# Mutational analysis of a minibinder against a polyketide cyclase/dehydrase/lipid transport protein

The target is a polyketide cyclase/dehydrase/lipid transport protein, possibly a single domain of it.

Target sequence: METVEKSCEVNVPVNTAYNQWTQFEDFPKFMEGVKEVRQLDDTHLHWHAEIAGKDKEWDAQITEQIPDKRIAWRSTSGAPNGGVVTFHRIDDNTTRIMLQMDYEPEGVVENVGNAMGVFTRRVEGDLERFKEFIESRGQETGAWRGQVNQPGSIQQPRT

Starting binder sequence: SEEEVEEILKELDEIEEKFFKSMEEYMEENPDMDPEELKKKFSLLFMIFLMFKIILFINFVFN

Co-folded model of the target and the binder:
């Protein structure tokens, strides 16, 4: 069993973070590739996603749900995997969210470790990209405002 | 299956680009929203997005 663990502090109260996280059926609105996350009952979820031309459906069961503290789940089909999200109150307006997910690597360990290593580095890059994105929106700089107006050069990223 | 992993990673990157574009569009549609409220909303949504990206990778690569 192998794990991926990531954490970040967010500037919201702990109950706000937890409440948003419980809205599983709203998640396809934020995530292209996820076609449906349907809550079948209090503890049973059905996922449907399409990535890279592959269409997959699987079920998961919520194994622990403690308001404002944690949500844990486990796959009910296929290779064992699961995870937990925990919410840690730092102060009235700040929460640390910790994601811990586990999976069973199968087959050749070297190939699996390589793929997960590549993915893990991308996740770290994603965290840094978001940090830069959100920090640039909260700052004003003269450098950005005084730039040359030439199409497709400095002012806008290409698609 | 190295080619399959590369295709999955590429599509996850494309999904991420669309997620960032959606955040930019939201800011354009809500220009009067307090920048601090935007930071709160986007930080929470990004952590949810990241969790889903990990879930998708695990289920498409290891399941």
């Amino acid at each position: 069993m192998e794990t991926v663990e990531k954490s970040c502090e967010v500037n919201v109260p702990v109950n706000t973070a937890y409440n948003q996280w419980t809205q599983f059926e709203d998640f396809p609105k934020f995530m292209e590739g996820v076609k449906e996350v349907r809550q079948l009952d209090d503890t049973h979820l059905h996922w449907h996603a399409e990535i890279a031309g592959k269409d997959k459906e699987w079920d998961a069961q919520i194994t622990e749900q403690i308001p404002d503290k944690r949500i844990a789940w486990r796959s009910t089909s296929g290779a064992p995997n699961g995870g937990v999200v925990t919410f840690h109150r730092i102060d009235d307006n700040t929460t640390r969210i910790m994601l811990q997910m586990d999976y069973e690597p199968e087959g050749v360990v070297e190939n699996v470790g390589n793929a997960m290593g590549v993915f893990t580095r991308r996740v770290e890059g994603d965290l840094e990209r978001f940090k830069e994105f959100i920090e640039s929106r909260g700052q004003e700089t003269g450098a950005w405002r005084g730039q040359v107006n030439q199409p497709g050069s400095i002012q806008q990223p290409r698609t | 299956s190295e080619e399959e992993v590369e295709e999955i990673l590429k599509e996850l990157d494309e999904i991420e680009e669309k997620f960032f574009k959606s955040m930019e569009e939201y800011m354009e549609e809500n220009p009067d929203m307090d920048p601090e409220e935007l930071k709160k909303k986007f930080s929470l949504l990004f952590m949810i997005f990241l969790m889903f990206k990990i879930i998708l990778f695990i289920n498409f690569v290891f399941n």

All structures and changes in binding described here are computed predictions, not measurements.

## 1. E24->P and F60->Y

In this model, E24->P with F60->Y appears to leave the binder no better or worse at binding the target. Proline in helix 1 gives up the salt bridge to target R137 and contact with F133. Late in helix 2, tyrosine retains part of the phenylalanine's packing and adds hydrogen bonds to the target backbone at A49, I51 and K54, which may compensate. The starting design remains the template, the best design so far, from which each variant is made and against which it is judged.

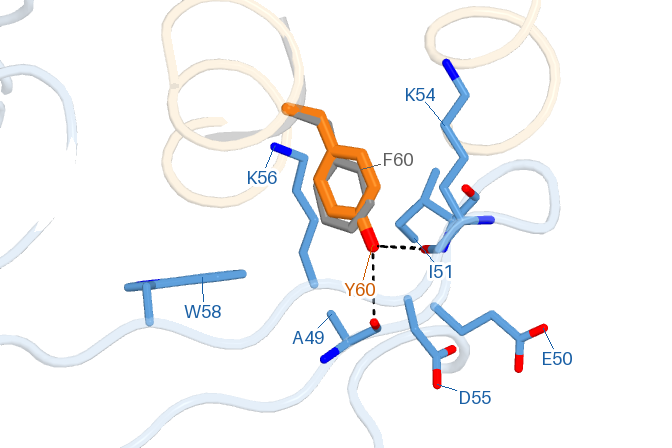
F60->Y beside target A49, I51, K54 and K56, with the old side chain gray, the new one orange and target residues blue. These views use one predicted model apiece and draw its polar contacts as dashes; the text goes by what most predictions agree on, which may be fewer bonds.

## 2. L9->M, L45->K, F49->L and I58->F

Put simply, L9->M, L45->K, F49->L and I58->F are predicted to make the binder stick about as tightly as before. Binder M9 keeps target F119 but trades R122 for V118, K45 loses target F30, and L49 still meets target M31. The larger ring at binder position 58 leaves target N81 and reaches M101, D102 and M116 alongside Y103. Gains and losses may cancel, and the template stands.

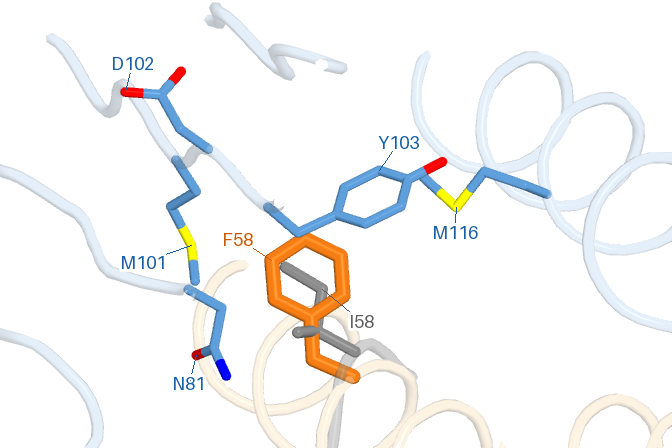
I58->F among target N81, M101, Y103 and M116.

## 3. I8->M and K53->R

The variant carrying I8->M and K53->R is annotated as affinity-lowering in the prediction. Binder M8 still touches target I51, and R53 preserves the lysine's packing on target F119 and salt bridge to D126. These unchanged contacts do not explain the decline, although helix 1 loses links to target R129 and F133 while gaining others. Neither mutation is kept.

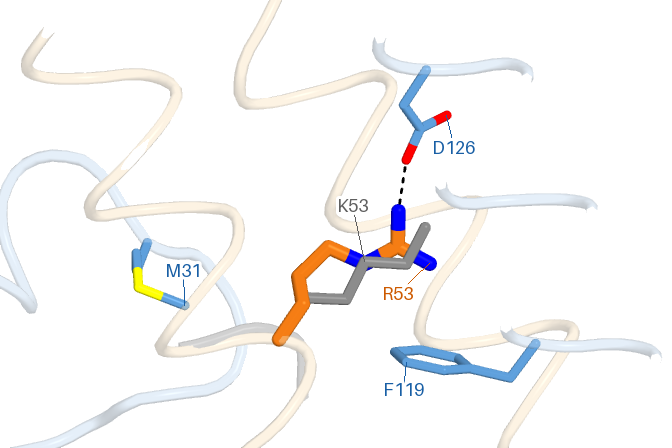
K53->R with target M31, F119 and D126.

## 4. E16->Q and N59->S

E16->Q with N59->S appears detrimental to predicted binding. The variant cannot be placed reliably on the target, so only the old contacts offer clues. Binder E16 pairs with target R129 but lies near the like-charged D126; glutamine removes both the attraction and the repulsion. Binder N59 hydrogen-bonds to target N81, which serine may be too short to reach. The cause is unresolved, and the template is retained.

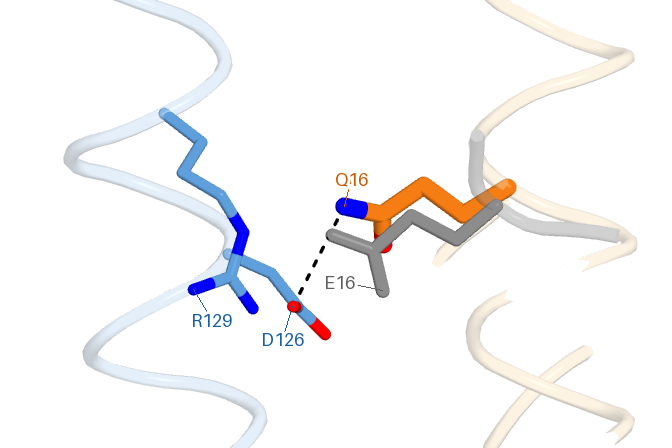
E16->Q near target D126 and R129.

## 5. M51->I and N59->D

The binder is changed by M51->I and N59->D, with no net effect on computed binding. In helix 2, the branched isoleucine keeps target W21 and L99 but exchanges W73 and M101 for V85. Binder D59 stays against target W58 without the hydrogen bonds to K56 and N81, suggesting that these are dispensable here. The template is unchanged.

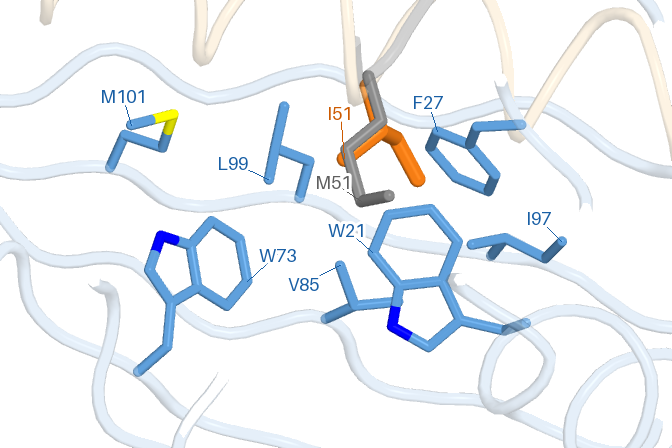
M51->I among target W21, W73, V85, L99 and M101.

## 6. L44->Q and F49->I

In this model, L44->Q with F49->I appears to leave the binder worse at binding the target, and its position becomes uncertain. In the template, L44 rests against target A17, Q20 and W21, and F49 against target M31. A polar amide may suit the first site poorly. Leucine was tolerated at binder position 49, so loss of the ring alone is an unlikely explanation, though isoleucine's branching could matter. Both mutations are dropped.

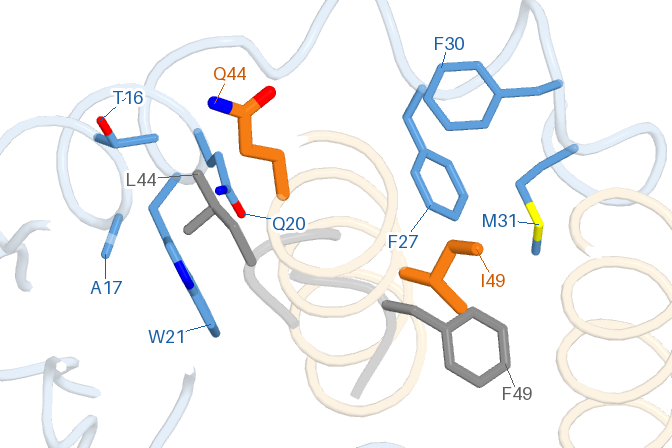
L44->Q and F49->I with target A17, Q20, W21 and M31.

## 7. I8->M, K18->R, F46->I and L56->Y

Put simply, I8->M, K18->R, F46->I and L56->Y are predicted to make the binder stick far less tightly. No dependable arrangement of the complex emerges. In the template, I8 touches target I51, K18 pairs with target E32, F46 lies against target D126, L127 and F130, and L56 meets target V34. Shrinking residue 46 could leave a gap, and enlarging residue 56 could crowd the interface, but neither effect is isolated. The template stays.

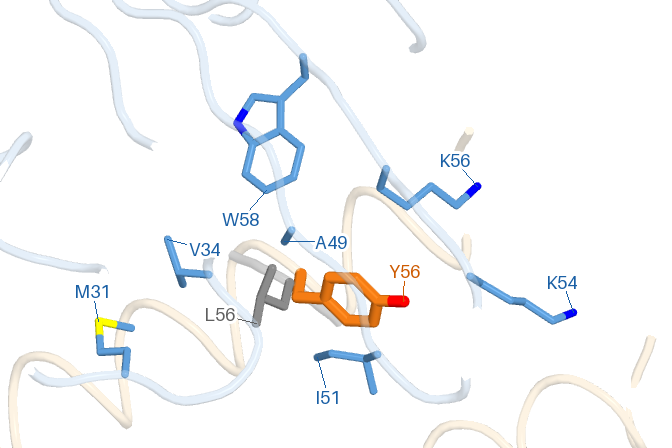
L56->Y among target M31, V34, I51 and W58.

## 8. E2->D, F20->L, K21->E and F57->L

The variant carrying E2->D, F20->L, K21->E and F57->L is annotated as roughly affinity-preserving in the prediction. Binder positions 2 and 21 have little or no contact in either form. L20 keeps target F130 but loses R129 and F133, while L57 keeps target M116 and F119 but loses A115. Smaller hydrophobic side chains apparently suffice at both sites, but the variant does not replace the template.

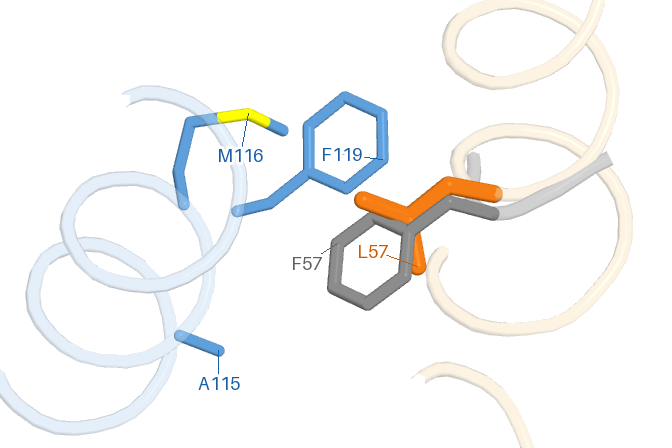
F57->L beside target A115, M116 and F119.

## 9. P31->K and M51->Q

P31->K with M51->Q appears inconsequential for predicted binding. Binder position 31, in the loop between the helices, makes no lasting target contact before or after. Binder Q51 loses target M101 but retains W21, W73 and L99 and hydrogen-bonds to W21. That bond may offset the cost of placing an amide among hydrophobic residues. The template is retained.

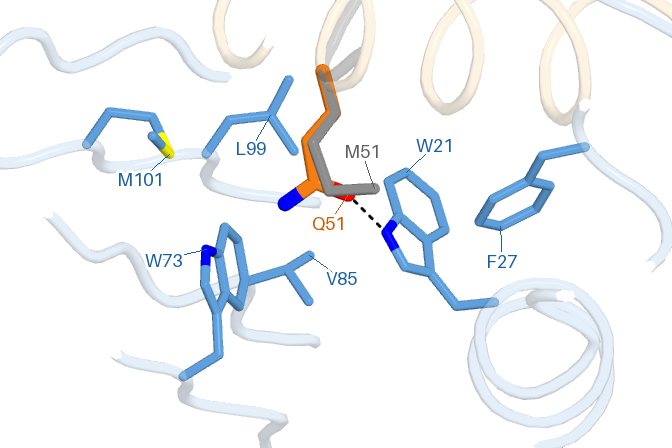
M51->Q among target W21, W73, L99 and M101.

## 10. E17->D and K53->N

The binder is changed by E17->D and K53->N, and severe impairment of predicted binding follows, with no reliable placement on the target. Both mutations shorten salt-bridging residues: binder E17 pairs with target R129, and binder K53 with target D126 while lying against F119. Asparagine has neither the charge nor the reach of lysine. Since the variant with arginine here also declined, lysine may fit particularly well, though neither substitution is tested alone. Both mutations are discarded.

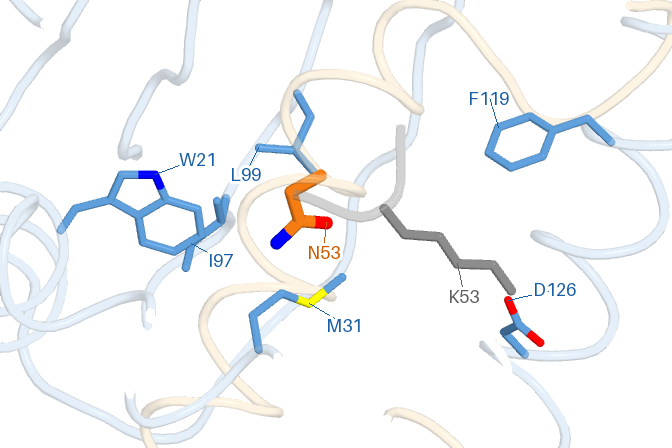
K53->N, overlaid on the template's pose, with target M31, F119 and D126.

## 11. I48->K and I55->Q

In this model, I48->K with I55->Q appears to leave the binder better at binding the target. Both replace isoleucines in helix 2. Binder K48 keeps target W21 and F27, and hydrogen-bonds to the backbone of Q20 and Q23. Binder Q55 keeps target W47 and M101 and adds hydrogen bonds to W73 and N81. Each thus preserves hydrophobic contact while finding polar partners that an isoleucine side chain cannot use, a plausible basis for the joint gain. This variant becomes the template.

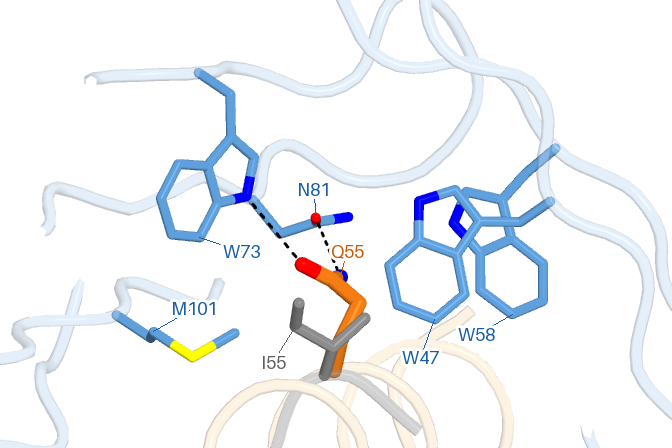
I55->Q among target W47, W73, N81 and M101.

## 12. P35->G, S43->P, Q55->R and F62->Y

Put simply, P35->G, S43->P, Q55->R and F62->Y are predicted to make the binder stick far less tightly, and the modelled complex is unreliable. In the template, P35 only grazes target T141, while F62 meets target Y103, P105 and M116. Proline could distort helix 2 where S43 faces target V10 and F130. Arginine could be too large where Q55 bonds to target W73 and N81. The individual contributions are unknown, and none of these mutations is kept.

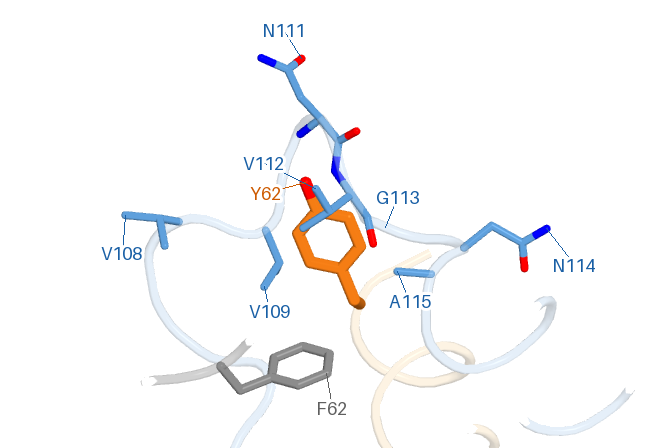
F62->Y, overlaid on the template's pose, near target V108, N111, V112 and A115.

## 13. I8->V, M27->A, L45->D and F52->M

The variant carrying I8->V, M27->A, L45->D and F52->M is annotated as affinity-enhancing in the prediction. Though smaller, binder V8 still meets target I51, and A27 still meets target F133 and R137. Binder D45 keeps target F30 but loses F27. The flexible M52 retains target F27, M31 and W47, gains F30, and releases F24, V34 and V37. Elsewhere, binder S43 gains a hydrogen bond to the backbone of target N11. Reduced bulk may let the helices settle better, though no single mutation can be credited. All are carried into the new template.

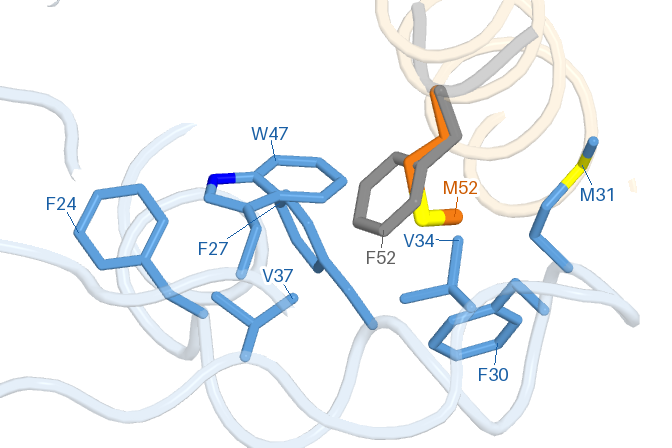
F52->M among target F27, F30, M31 and W47.

## 14. L44->F and D45->S

L44->F with D45->S appears detrimental to predicted binding. Phenylalanine adds target V12 and I97 to the leucine's contacts, and serine keeps target F30. However, binder M47 loses target L99, perhaps because the ring displaces the helix. Broader contact need not mean better fit. As the variant with glutamine at binder position 44 also declined, leucine may offer the appropriate size and hydrophobicity. The template stands.

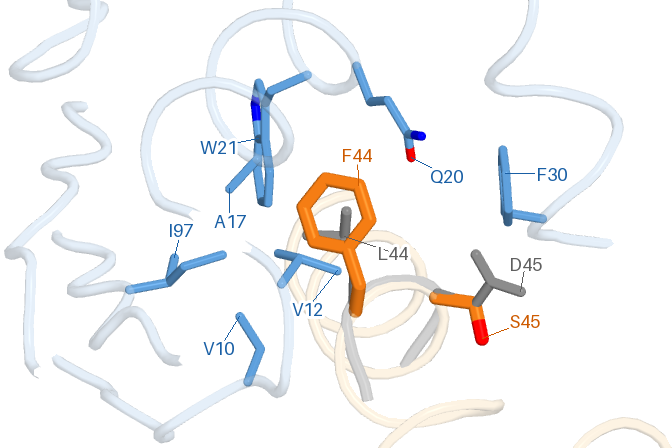
L44->F and D45->S with target V12, A17, W21, F30 and I97.

## 15. S43->T and K48->R

The binder is changed by S43->T and K48->R, and impairment of predicted binding follows. Threonine keeps target V10 and F130 but loses the hydrogen bond to the N11 backbone, and binder P35 and K39 lose nearby contacts. In this template, K48 lies against target W21, F27 and F30 without its earlier hydrogen bonds; arginine keeps that packing and bonds to target Q20. The extra bulk of either residue may outweigh this gain. Neither is kept.

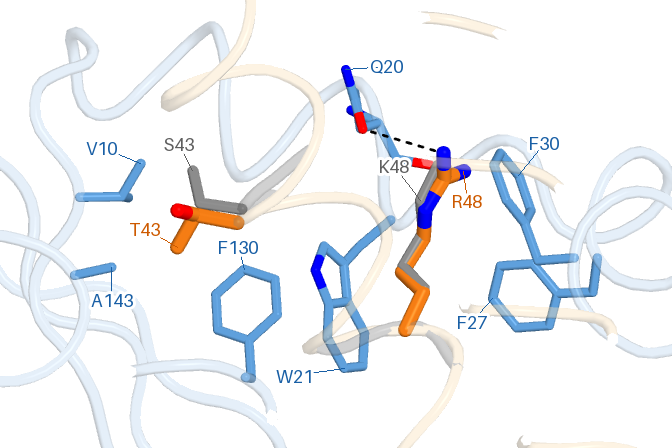
S43->T and K48->R with target V10, Q20, W21, F27, F30 and F130.

## 16. E16->S and E36->K

In this model, E16->S with E36->K appears to leave the binder better at binding the target. In the template, E16 sits near target D126 without its original salt bridge to R129. Serine removes that unfavorable charge and only brushes D126, which binder F20 now contacts. Binder K36 gives up the glutamate's hydrogen bond to target N11. Relief of repulsion is plausible but unproven: E16->Q also removed the charge in a variant that declined, albeit with another partner mutation and with the salt bridge still there to lose. Both mutations are kept.

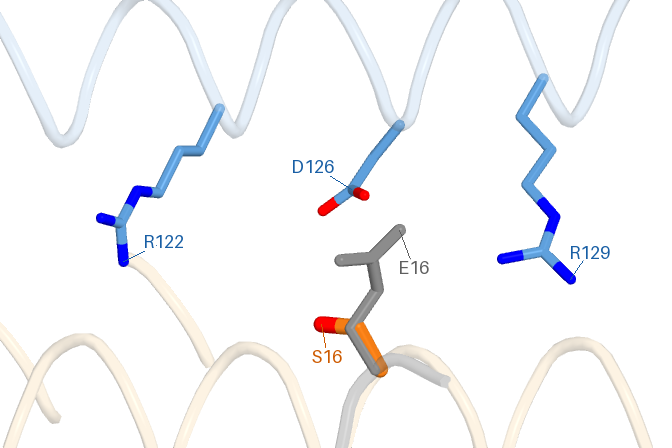
E16->S near target R122, D126 and R129.

## The final design

Variant 16 is the best design overall, combining I8->V, E16->S, M27->A, E36->K, L45->D, I48->K, F52->M and I55->Q. It is predicted to bind far better than the starting design, with a confidently modelled interface.

Final binder sequence: SEEEVEEVLKELDEISEKFFKSMEEYAEENPDMDPKELKKKFSLDFMKFLMMKIQLFINFVFN

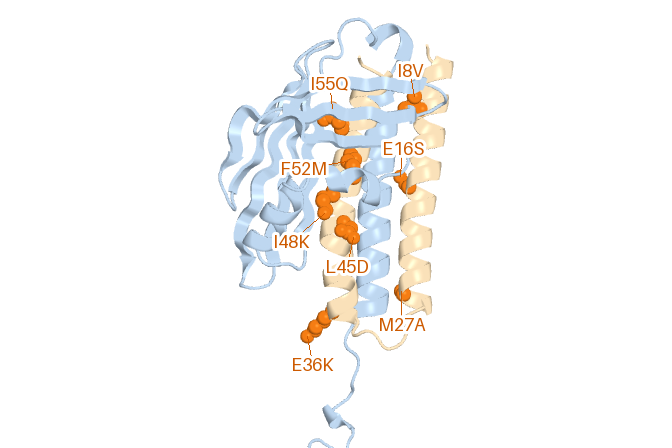
The final complex, with the target pale blue, the binder pale orange and side chains that differ from the start as orange spheres.

## What the predictions favor

Helix 2 carries most of the interface. The predictions favor hydrophobic side chains at binder L44, M47 and M51 around target W21, at F46 and L50 against target L127, at M52 against target F27 and W47, and at I54 and F57 against target F119. Binder F60 and F62 extend this packing to target W58 and Y103, respectively.

Polar residues are favored where the target offers partners: binder Q55 with target W73 and N81, the small S43 with the target N11 backbone, and K53 with target D126. Binder K48 lays its long chain against target aromatic rings. Helix 1 contributes salt bridges from E4, D13, E17 and K18 to target K54, R122, R129 and E32, respectively, with small residues favored at positions 8, 16 and 27.

Binder positions 20, 51, 57 and 60 accept some variation. The predictions caution against an unpaired acid beside target D126, proline or threonine at binder position 43, glutamine or phenylalanine at 44, arginine at 48 or 55, and replacing K53. Because every variant combines mutations, these preferences remain inferences.